# Reviewing a minibinder against a YkvP/CgeB glycosyl transferase-like protein

The target is a Bacteroidota protein containing a spore protein YkvP/CgeB glycosyl transferase-like domain, and the sequence shown may be only one domain of it. Its site is a lysine-rich surface of loops, helices and strands, interspersed with aromatic and aliphatic side chains.

Target sequence: MKILFAGKSKLDYNRVKVIKAGLEQLIDVEVIELKIKKGKSDNLKLLKQLDKEVDYIYIPPMRHADVSYIKKHTNKPIVFDPLISKYLTKADYGQFWKLPVKYFLDKIPFSKADILLADTNAHRDYFIKKFQLKTQKVHTLYIGADTKTFFKQKKESNANPNFIVGFYGSFIPLQGTDKIIETAYLLKDEKDLFFEIIGDGYTFKKAKQLAKKWNLTNIHFHGKVKYEKLSPLINSFDLCLGIFGNSKKADMVIPNKVYHYASIGKCILTKHTDGIKELFTDQKNIVLCDNSPKDMAEKIKNLKENPEQIKKVGLAAEKLLRIDYNEVEVAQRFLSILKQHKSAN

Starting 90-residue minibinder: MKRKKKYSDEEVEKLEEMEVIQAGILMILDELIASYPDKGNPTRKKFERIYDKVGDILSDTEDMLILSDPEEQMELPYEMEGYLDDLEED

The two are predicted to dock like this:
């Protein structure tokens, strides 16, 4: 089987990286790549050339506009992996006056794809309902982990007496970073308990201003850190924070960080959501909470006093990713979706 | 990681307006192309070429909007920090 990965973006995004790394480990599967360069007249010639040689065309995340272009120049089945809905993003930002155009910018490529991927069942069901898609077209493919980058590192764990609650991510509504800052405020008098926050983004300035207003000394903002430096930092955390946003998307997804924390074998505290519950079980391989700062603070205090629970939950999370959601397992599920699809192939 | 806004608020508003128009043109062209089921039809081929050119323009408009305020225009995952450089490179 030959699969063409085609679009205007590089194929180094985590979602694509996991699929590609898994496919490259399989016998009888070949990945061919075409970066569609802006303004280059030979893109179409190369696409038509490669189209003759491949069985499927995969279009990577955030290339909604590439779907229509590629569809008109192939008879092969198109697999579109949008990762996001442009409509849902604007709705989550409260930009309701932009929704009609964003609906059509999703609807067109989602309808033209032969196979549409979603990162959770909840997100799949949203795509089907919102855009009136055929249920047989839309398939769930969980993201999995980049296990080559995110793995447990054997370090001296007794070197730091502090309990470190860590978070990384883009500061966007889905994260609920305001809830994290409020939780740090409620825990400001807890001895030897500190928050380490990695990231930048839309809500970052407000988060820092609130921490400054409250004179918090138990929270440290690292700013943005390079991808390859995340794993050593995460390994140093005792407890890792997921997502706590009230946005509709926050209820549907399993964010990349949750897969990465689990792959390192960390205990994860995150909001109780339908998305998270698709793969994780409370008190077994994850700790779920309400996104109220009071409940978050209570859960953190309890976990600090129960290091055996932290270890047990973290090991169960690591096992889940190592066995069921590594690169090879994700790639095999990807191929299963393609093979089940009855196309002109 | 520290992206400055490349466009004024007025320029972003114009880009969003153009996005609406370009998407609308593509929807009309899609219907016109569908009205010629024979893929060898010369009129169909003319509409397909126009569709491709407008599609390229819309793709550029979307990229410019993303670059104007990437954190507002899309929920860019932390793990995709190189994506914006790709949009600017070409």
């Amino acid at each position: 089987m030959k699969i063409l990965f085609a679009g205007k973006s590089k194929l180094d995004y985590n979602r694509v990286k996991v699929i590609k790394a898994g496919l490259e480990q399989l016998i009888d599967v070949e990945v061919i790549e075409l970066k569609i360069k802006k303004g280059k007249s030979d893109n179409l010639k190369l696409l038509k050339q490669l189209d003759k040689e491949v069985d499927y065309i995969y279009i990577p995340p955030m290339r909604h506009a590439d779907v229509s272009y590629i569809k008109k120049h192939t008879n092969k089945p198109i697999v579109f992996d949008p990762l996001i809905s442009k409509y849902l993003t604007k709705a989550d930002y409260g930009q309701f006056w932009k929704l009609p155009v964003k609906y059509f910018l999703d609807k067109i490529p989602f309808s033209k794809a032969d196979i549409l991927l979603a990162d959770t069942n909840a997100h799949r069901d949203y795509f089907i309902k919102k855009f009136q898609l055929k249920t047989q077209k839309v398939h769930t493919l969980y993201i999995g982990a980049d296990t080559k980058t995110f793995f447990k590192q054997k370090k001296e764990s007794n070197a730091n007496p502090n309990f470190i609650v860590g978070f990384y991510g883009s500061f966007i509504p889905l994260q609920g970073t305001d809830k994290i800052i409020e939780t740090a405020y409620l825990l400001k008098d807890e001895k030897d308990l500190f928050f380490e926050i990695i990231g930048d983004g839309y809500t970052f300035k407000k988060a820092k201003q609130l921490a400054k207003k409250w004179n918090l000394t138990n929270i440290h903002f690292h700013g943005k850190v390079k991808y390859e430096k995340l794993s050593p930092l995460i390994n140093s955390f005792d407890l890792c924070l997921g997502i706590f946003g009230n946005s509709k998307k926050a209820d549907m997804v399993i964010p990349n960080k949750v897969y990465h924390y689990a792959s390192i074998g960390k205990c994860i505290l995150t909001k109780h959501t339908d998305g998270i519950k698709e793969l994780f079980t409370d008190q077994k391989n994850i700790v779920l909470c309400d996104n109220s700062p009071k409940d978050m603070a209570e859960k953190i205090k309890n976990l600090k006093e129960n290091p055996e629970q932290i270890k047990k939950v973290g090991l169960a999370a690591e096992k889940l990713l190592r066995i069921d959601y590594n690169e090879v397992e994700v790639a095999q599920r990807f191929l299963s979706i393609l093979k089940q699809h009855k196309s002109a192939n | 990681m520290k992206r400055k806004k490349k466009y004024s608020d007025e320029e972003v508003e114009k880009l969003e307006e153009m996005e609406v128009i370009q998407a609308g043109i593509l929807m009309i062209l899609d219907e016109l192309i569908a009205s010629y089921p024979d893929k060898g039809n010369p009129t169909r081929k003319k509409f397909e070429r126009i569709y491709d050119k407008v599609g390229d323009i819309l793709s550029d408009t979307e990229d410019m909007l993303i670059l104007s305020d990437p954190e507002e225009q899309m929920e860019l995952p932390y793990e995709m920090e190189g994506y914006l450089d790709d949009l600017e490179e070409d």

All structures and outcomes here are computed, so they are plausible predictions that no experiment has checked. Each design modifies the working design, the best one so far. Substitutions always refer to the binder.

## 1. Ile33Asp

Ile33, in binder helix 1, only grazes target Lys72. With aspartate, the modelled interaction is essentially unchanged, and the starting sequence remains the working design. Asp33 forms a salt bridge with that lysine, but a peripheral ion pair may add little in competition with water.

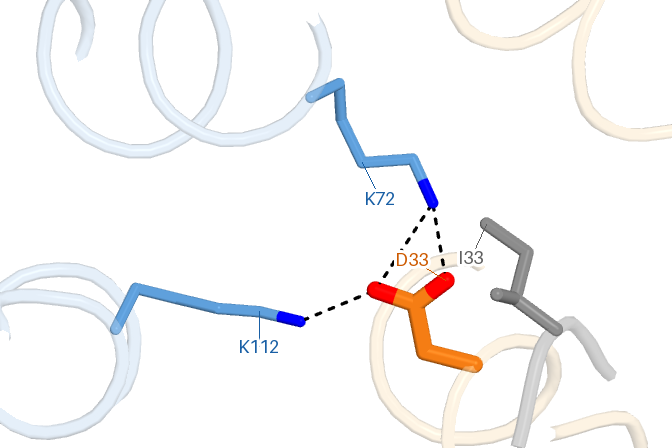
Ile33Asp beside target Lys72 and Lys112, with the old side chain gray, the new one orange and target residues blue. Throughout, dashed lines are the polar contacts of just the one model drawn; the text counts only contacts that most of the models share.

## 2. Tyr51Gln/Asp86Val

Tyr51 in helix 2 rests against target Ser68 and Lys72, while Asp86 in helix 4 hydrogen-bonds to the backbone of target Lys10. The modelled interaction gets weaker. Gln51 makes little contact, and Val86 meets target Lys8 but cannot supply the hydrogen bond. Either loss could be responsible.

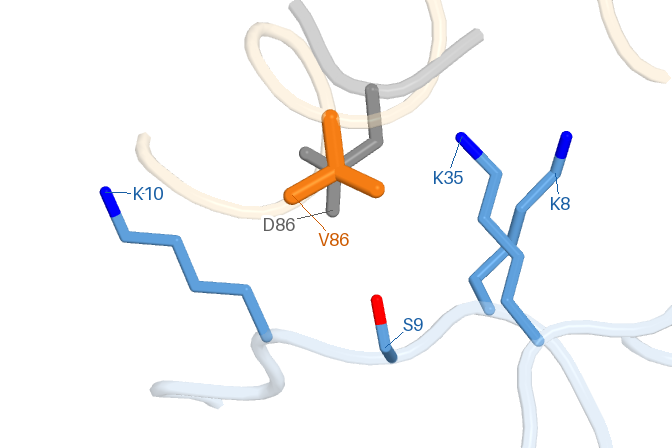
Asp86Val with target Lys8, Ser9, Lys10 and Lys35.

## 3. Glu62Arg/Glu75Leu

Glu62 in helix 2 pairs with target Lys86. Glu75 in helix 3 pairs with target Lys249 and lies against Thr89, Tyr93 and Ile172. Replacing both weakens the modelled interaction. Arg62 touches target Leu105 but sits near the positive Lys102, and Leu75 keeps only target Tyr93. Removing two acids probably suits this basic surface poorly.

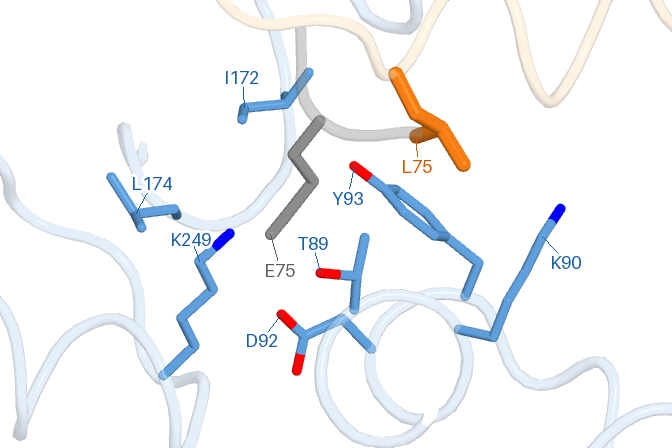
Glu75Leu among target Thr89, Tyr93, Ile172 and Lys249.

## 4. Tyr51Ser

This design removes the helix 2 ring that lies against target Ser68 and Lys72. The modelled interaction holds steady, and the substitution is not kept. Ser51 hydrogen-bonds to the same lysine, so the ring seems dispensable in this pose. That hints, without proof, that Asp86Val was the costly part of design 2.

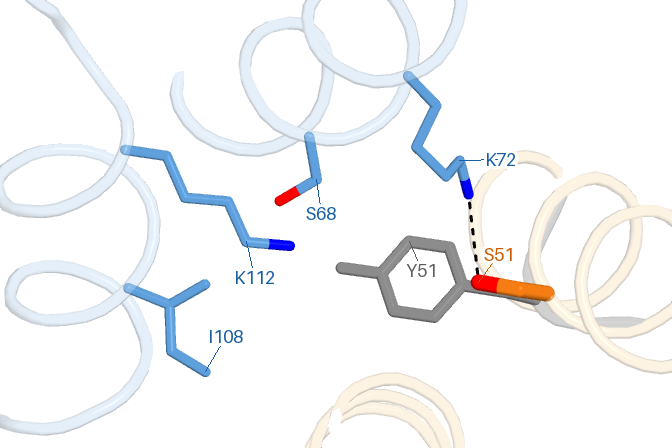
Tyr51Ser near target Ser68, Lys72, Ile108 and Lys112.

## 5. Met80Gln/Glu81Lys

In the binder loop between helices 3 and 4, Met80 contacts target Tyr13 and Met62, and Glu81 contacts target Lys224. The result is a weaker modelled interaction. The pose shifts, Gln80 hydrogen-bonds to the backbone of target Tyr13 but leaves Met62, and Lys81 finds no stable partner. Both the lost nonpolar contact and the charge reversal may contribute.

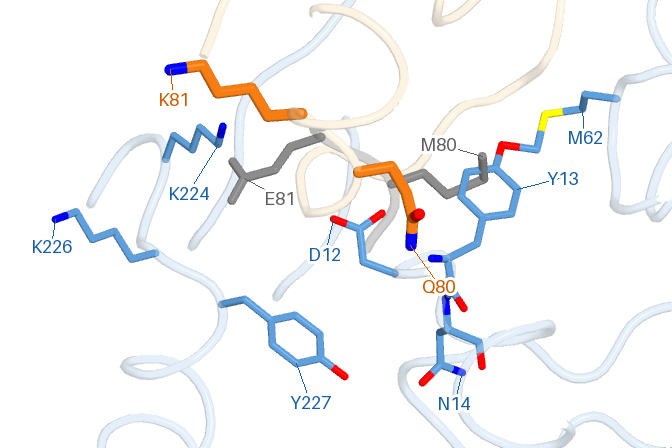
Met80Gln/Glu81Lys with target Tyr13, Met62 and Lys224.

## 6. Glu72Tyr/Met80Gln

Glu72 in helix 3 hydrogen-bonds through its backbone to target Lys90, and Met80 sits against target Tyr13 and Met62. The modelled interaction weakens. Tyr72 gains contacts with target Met62, Ile84, Lys86 and Lys102, while Gln80 retains only target Tyr13. Two setbacks sharing Met80Gln suggest that methionine matters, although neither isolates it.

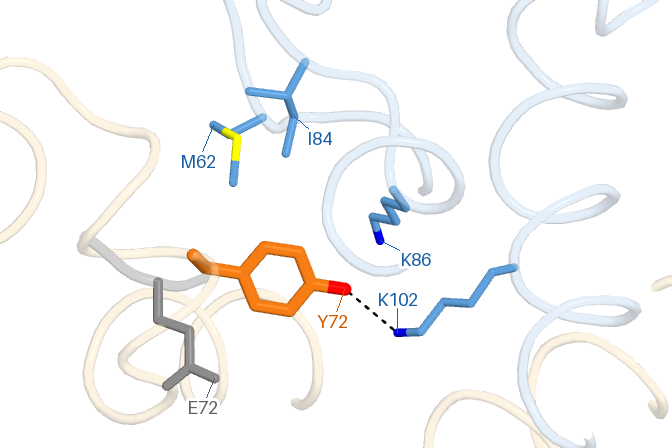
Glu72Tyr beside target Met62, Ile84, Lys86 and Lys102.

## 7. Asp63Glu/Glu79Asp

Asp63 in helix 2 forms a salt bridge with target Arg63. Glu79 in the loop hydrogen-bonds to target Tyr168 and Asn256 and touches Asn14, Tyr227 and His260. The modelled interaction gets much stronger, and this becomes the working design.

The shorter Asp79 bonds to the backbone of target Asn14 and lies against Tyr13 and Tyr227, while Glu63 makes only light contact. The pose shifts, bringing binder Leu26 and Tyr51 onto target Phe104 and separating binder Glu19 from target Lys102. Better nonpolar packing may explain the gain, but neither substitution can be credited alone.

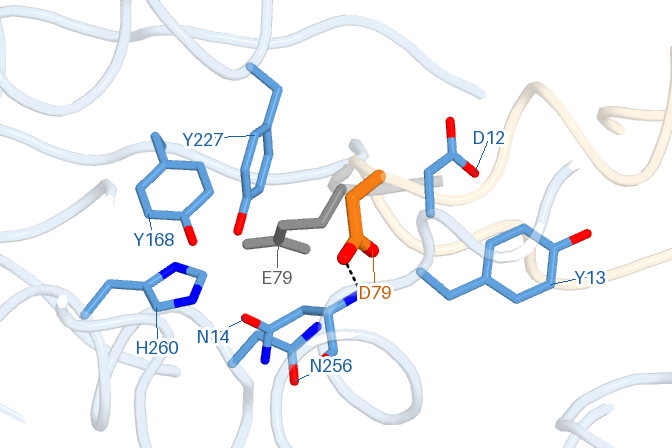
Glu79Asp among target Tyr13, Asn14, Tyr168, Tyr227 and Asn256.

## 8. Glu19Gln

Glu19 in helix 1 now lies against target Val101 with no salt bridge. Glutamine strengthens the modelled interaction and joins the working design. It keeps the valine contact, while binder Leu58 reaches target Phe104 and binder Glu63 pairs with target Lys8. A neutral amide is probably easier to place against a nonpolar surface than an unpaired charge.

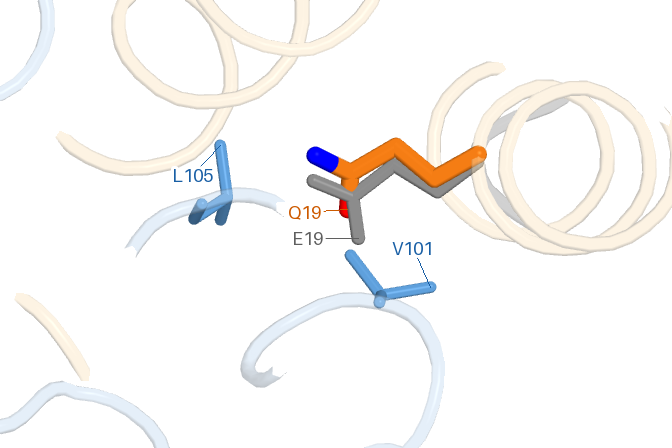
Glu19Gln beside target Val101 and Leu105.

## 9. Glu72Asp/Tyr83Trp

Glu72 now pairs with target Lys90, Lys98 and Lys102. Tyr83 in helix 4 contacts target Ser9 and Leu11 and hydrogen-bonds to Arg63 and the Met62 backbone. The modelled interaction stays about level, so neither substitution is kept. Asp72 loses the salt bridges, while Trp83 spreads across target Ser9, Tyr13, Met62 and Arg63. The larger ring may offset the lost polar contacts.

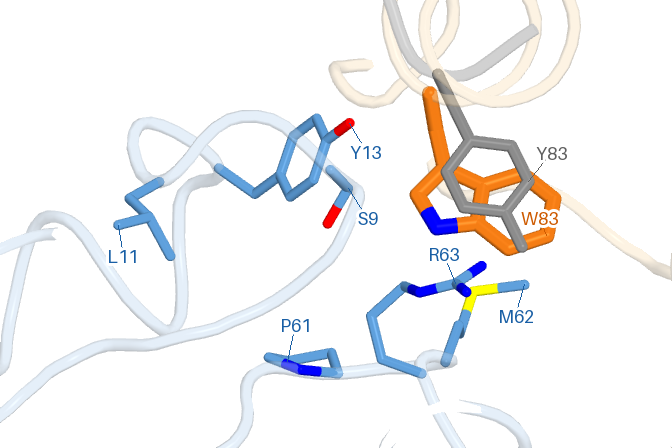
Tyr83Trp among target Ser9, Tyr13, Met62 and Arg63.

## 10. Leu26Phe/Glu75Met

Leu26 in helix 1 nestles against target Phe104 and Ile108, while Glu75 pairs with target Lys90 and touches Tyr93. The modelled interaction becomes much weaker. Phe26 keeps the same partners, but binder Tyr51 loses target Phe104. Met75 contacts target Tyr93 and Tyr202 with no salt bridge. Crowding and lost charge pairing are both plausible causes.

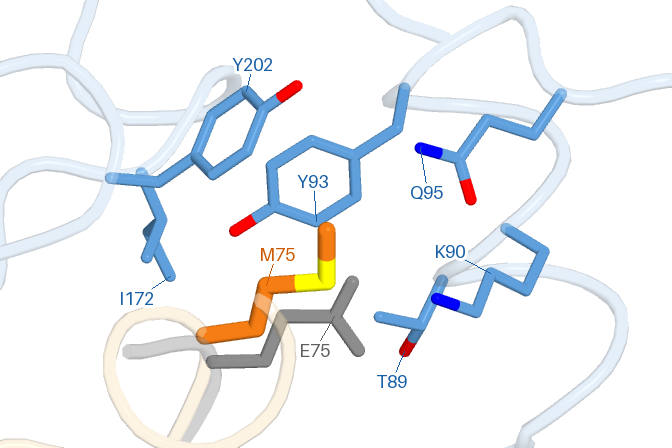
Glu75Met near target Lys90, Tyr93 and Tyr202.

## 11. Val20Asn

Val20 in helix 1 just brushes target Val101. Asparagine makes no appreciable difference to the modelled interaction and is not carried forward. It only skims target Trp97 and Val101, suggesting a tolerant edge position.

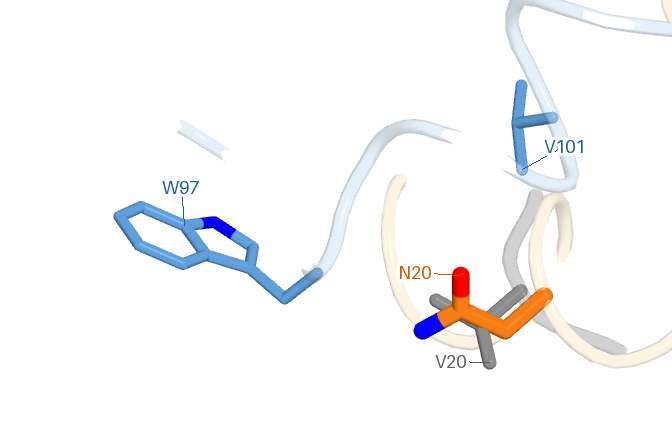
Val20Asn beside target Trp97 and Val101.

## 12. Leu26Ala/Leu87Tyr

Leu26 contacts target Phe104 and Ile108. Leu87 in helix 4 meets target Lys8 through packing and a backbone hydrogen bond. Together the substitutions weaken the modelled interaction. Ala26 no longer reaches target Ile108, and Tyr87 trades target Lys8 for a hydrogen bond to Arg63. Reduced nonpolar coverage is a likely contributor.

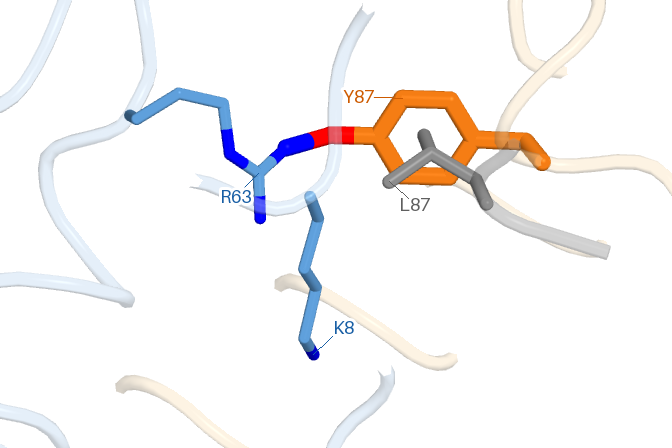
Leu87Tyr with target Lys8 and Arg63.

## 13. Gln19Phe/Leu87Tyr

Gln19 rests on target Val101, and Leu87 on target Lys8. A much weaker modelled interaction follows. Phe19 extends across target Val101, Phe104 and Leu105, and Tyr87 bonds to target Arg63. However, binder Ala23 loses target Pro100 and Val101, and binder Leu26 loses target Phe104. The phenylalanine may gain its contacts by displacing its neighbours.

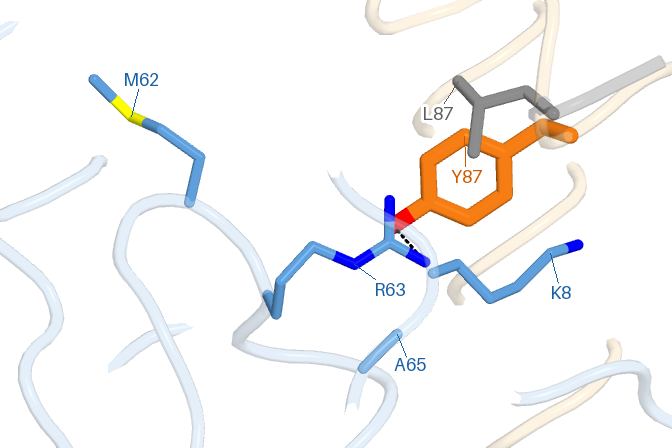
Leu87Tyr near target Lys8, Met62, Arg63 and Ala65.

## 14. Leu58Arg

Leu58 in helix 2 sits against target Phe104 and Leu105. This single substitution makes the modelled interaction far weaker. Arg58 lies against target Ala65 instead, the pose shifts, and binder Gln19 and Ala23 leave target Val101. The nonpolar patch probably cannot accommodate a long, charged side chain here.

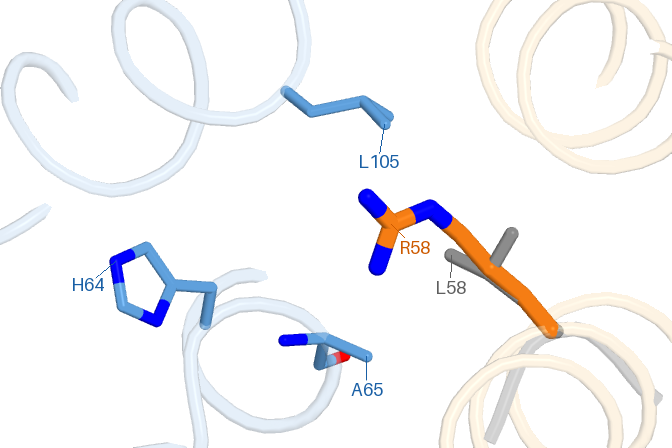
Leu58Arg with target His64, Ala65 and Leu105.

## 15. Leu26Glu/Met27Ile

Both helix 1 residues touch target Phe104, and Leu26 also reaches target Ile108. The modelled interaction weakens sharply. In a shifted pose, Glu26 hardly contacts the target and Ile27 lies on target Ile108. Placing a charge against nonpolar side chains is the likelier cause, though the branched isoleucine may contribute.

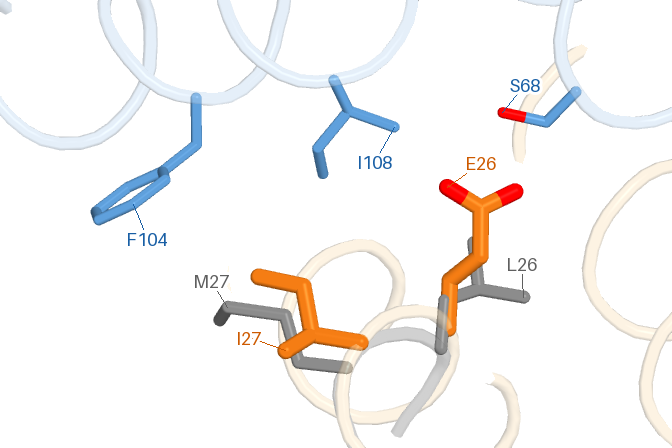
Leu26Glu/Met27Ile beside target Ser68, Phe104 and Ile108.

## 16. Asp30Met/Leu87Tyr

Asp30 in helix 1 grazes target Phe104, and Leu87 contacts target Lys8. The modelled interaction is about the same, and the working design stands. Met30 settles against target Phe104, while Tyr87 touches target Lys8 and bonds to Arg63. Unless the methionine masks a cost, Tyr87 is tolerated, which points to binder positions 26 and 19 in designs 12 and 13.

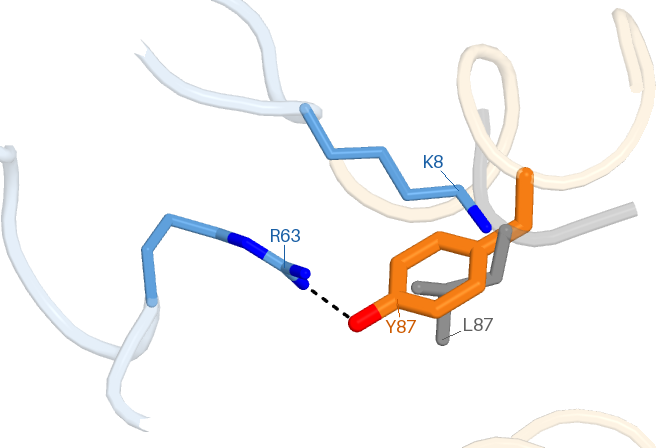
Leu87Tyr alongside target Lys8 and Arg63.

## 17. Gln19Leu/Tyr83Ser

Gln19 touches target Val101, while Tyr83 fits against target Ser9, Leu11 and Met62 and bonds to Arg63. The modelled interaction gets weaker. Leu19 keeps the valine contact, but Ser83 scarcely reaches target Ser9. Losing the ring is the most apparent explanation, although a cost from leucine cannot be excluded.

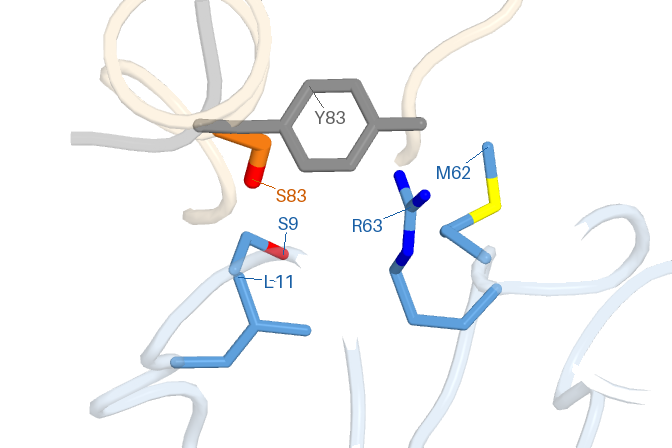
Tyr83Ser among target Ser9, Leu11, Met62 and Arg63.

## The final design and what the target wants

Design 8 is the best overall. It carries Glu19Gln/Asp63Glu/Glu79Asp, its interface is confidently predicted, and its modelled interaction is much stronger than that of the starting binder.

Final sequence: MKRKKKYSDEEVEKLEEMQVIQAGILMILDELIASYPDKGNPTRKKFERIYDKVGDILSDTEEMLILSDPEEQMELPYDMEGYLDDLEED

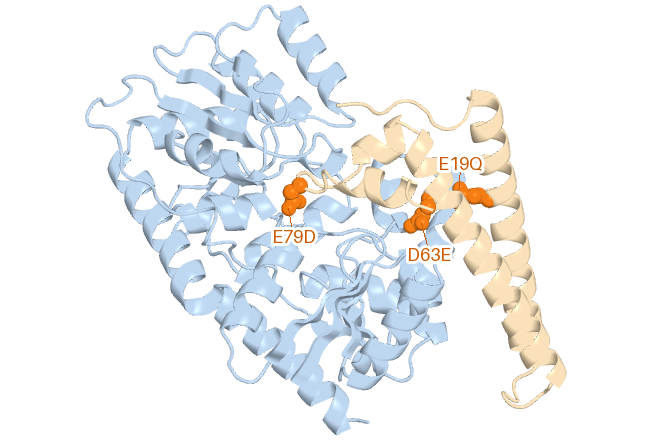
The final complex, with the target pale blue, the binder pale orange and the side chains of Glu19Gln/Asp63Glu/Glu79Asp as orange spheres.

The predictions favor a close nonpolar fit over the target helix bearing Val101, Phe104, Leu105 and Ile108. Binder Leu26 and Leu58 appear central, supported by Ala23, Met27 and Tyr51, with neutral glutamine preferred to glutamate at position 19.

In the binder's loop and last helix, they favor Asp79 (tested only together with Glu63), methionine at 80, an aromatic ring at 83 and probably aspartate at 86. Binder Tyr78 makes extensive contacts around target Tyr168 and Lys224 but is never varied. Acids at binder positions 62 and 75 appear to suit the surrounding target lysines, while positions 20 and 33 tolerate the polar replacements tried.

The clearest thing to avoid is arginine at binder position 58. With less certainty, because the substitutions come in pairs, the predictions also argue against charging or resizing Leu26, placing a bulky ring at 19, stripping the acids from 62 and 75, or replacing Met80 or Tyr83 with a polar side chain that gives up their packing.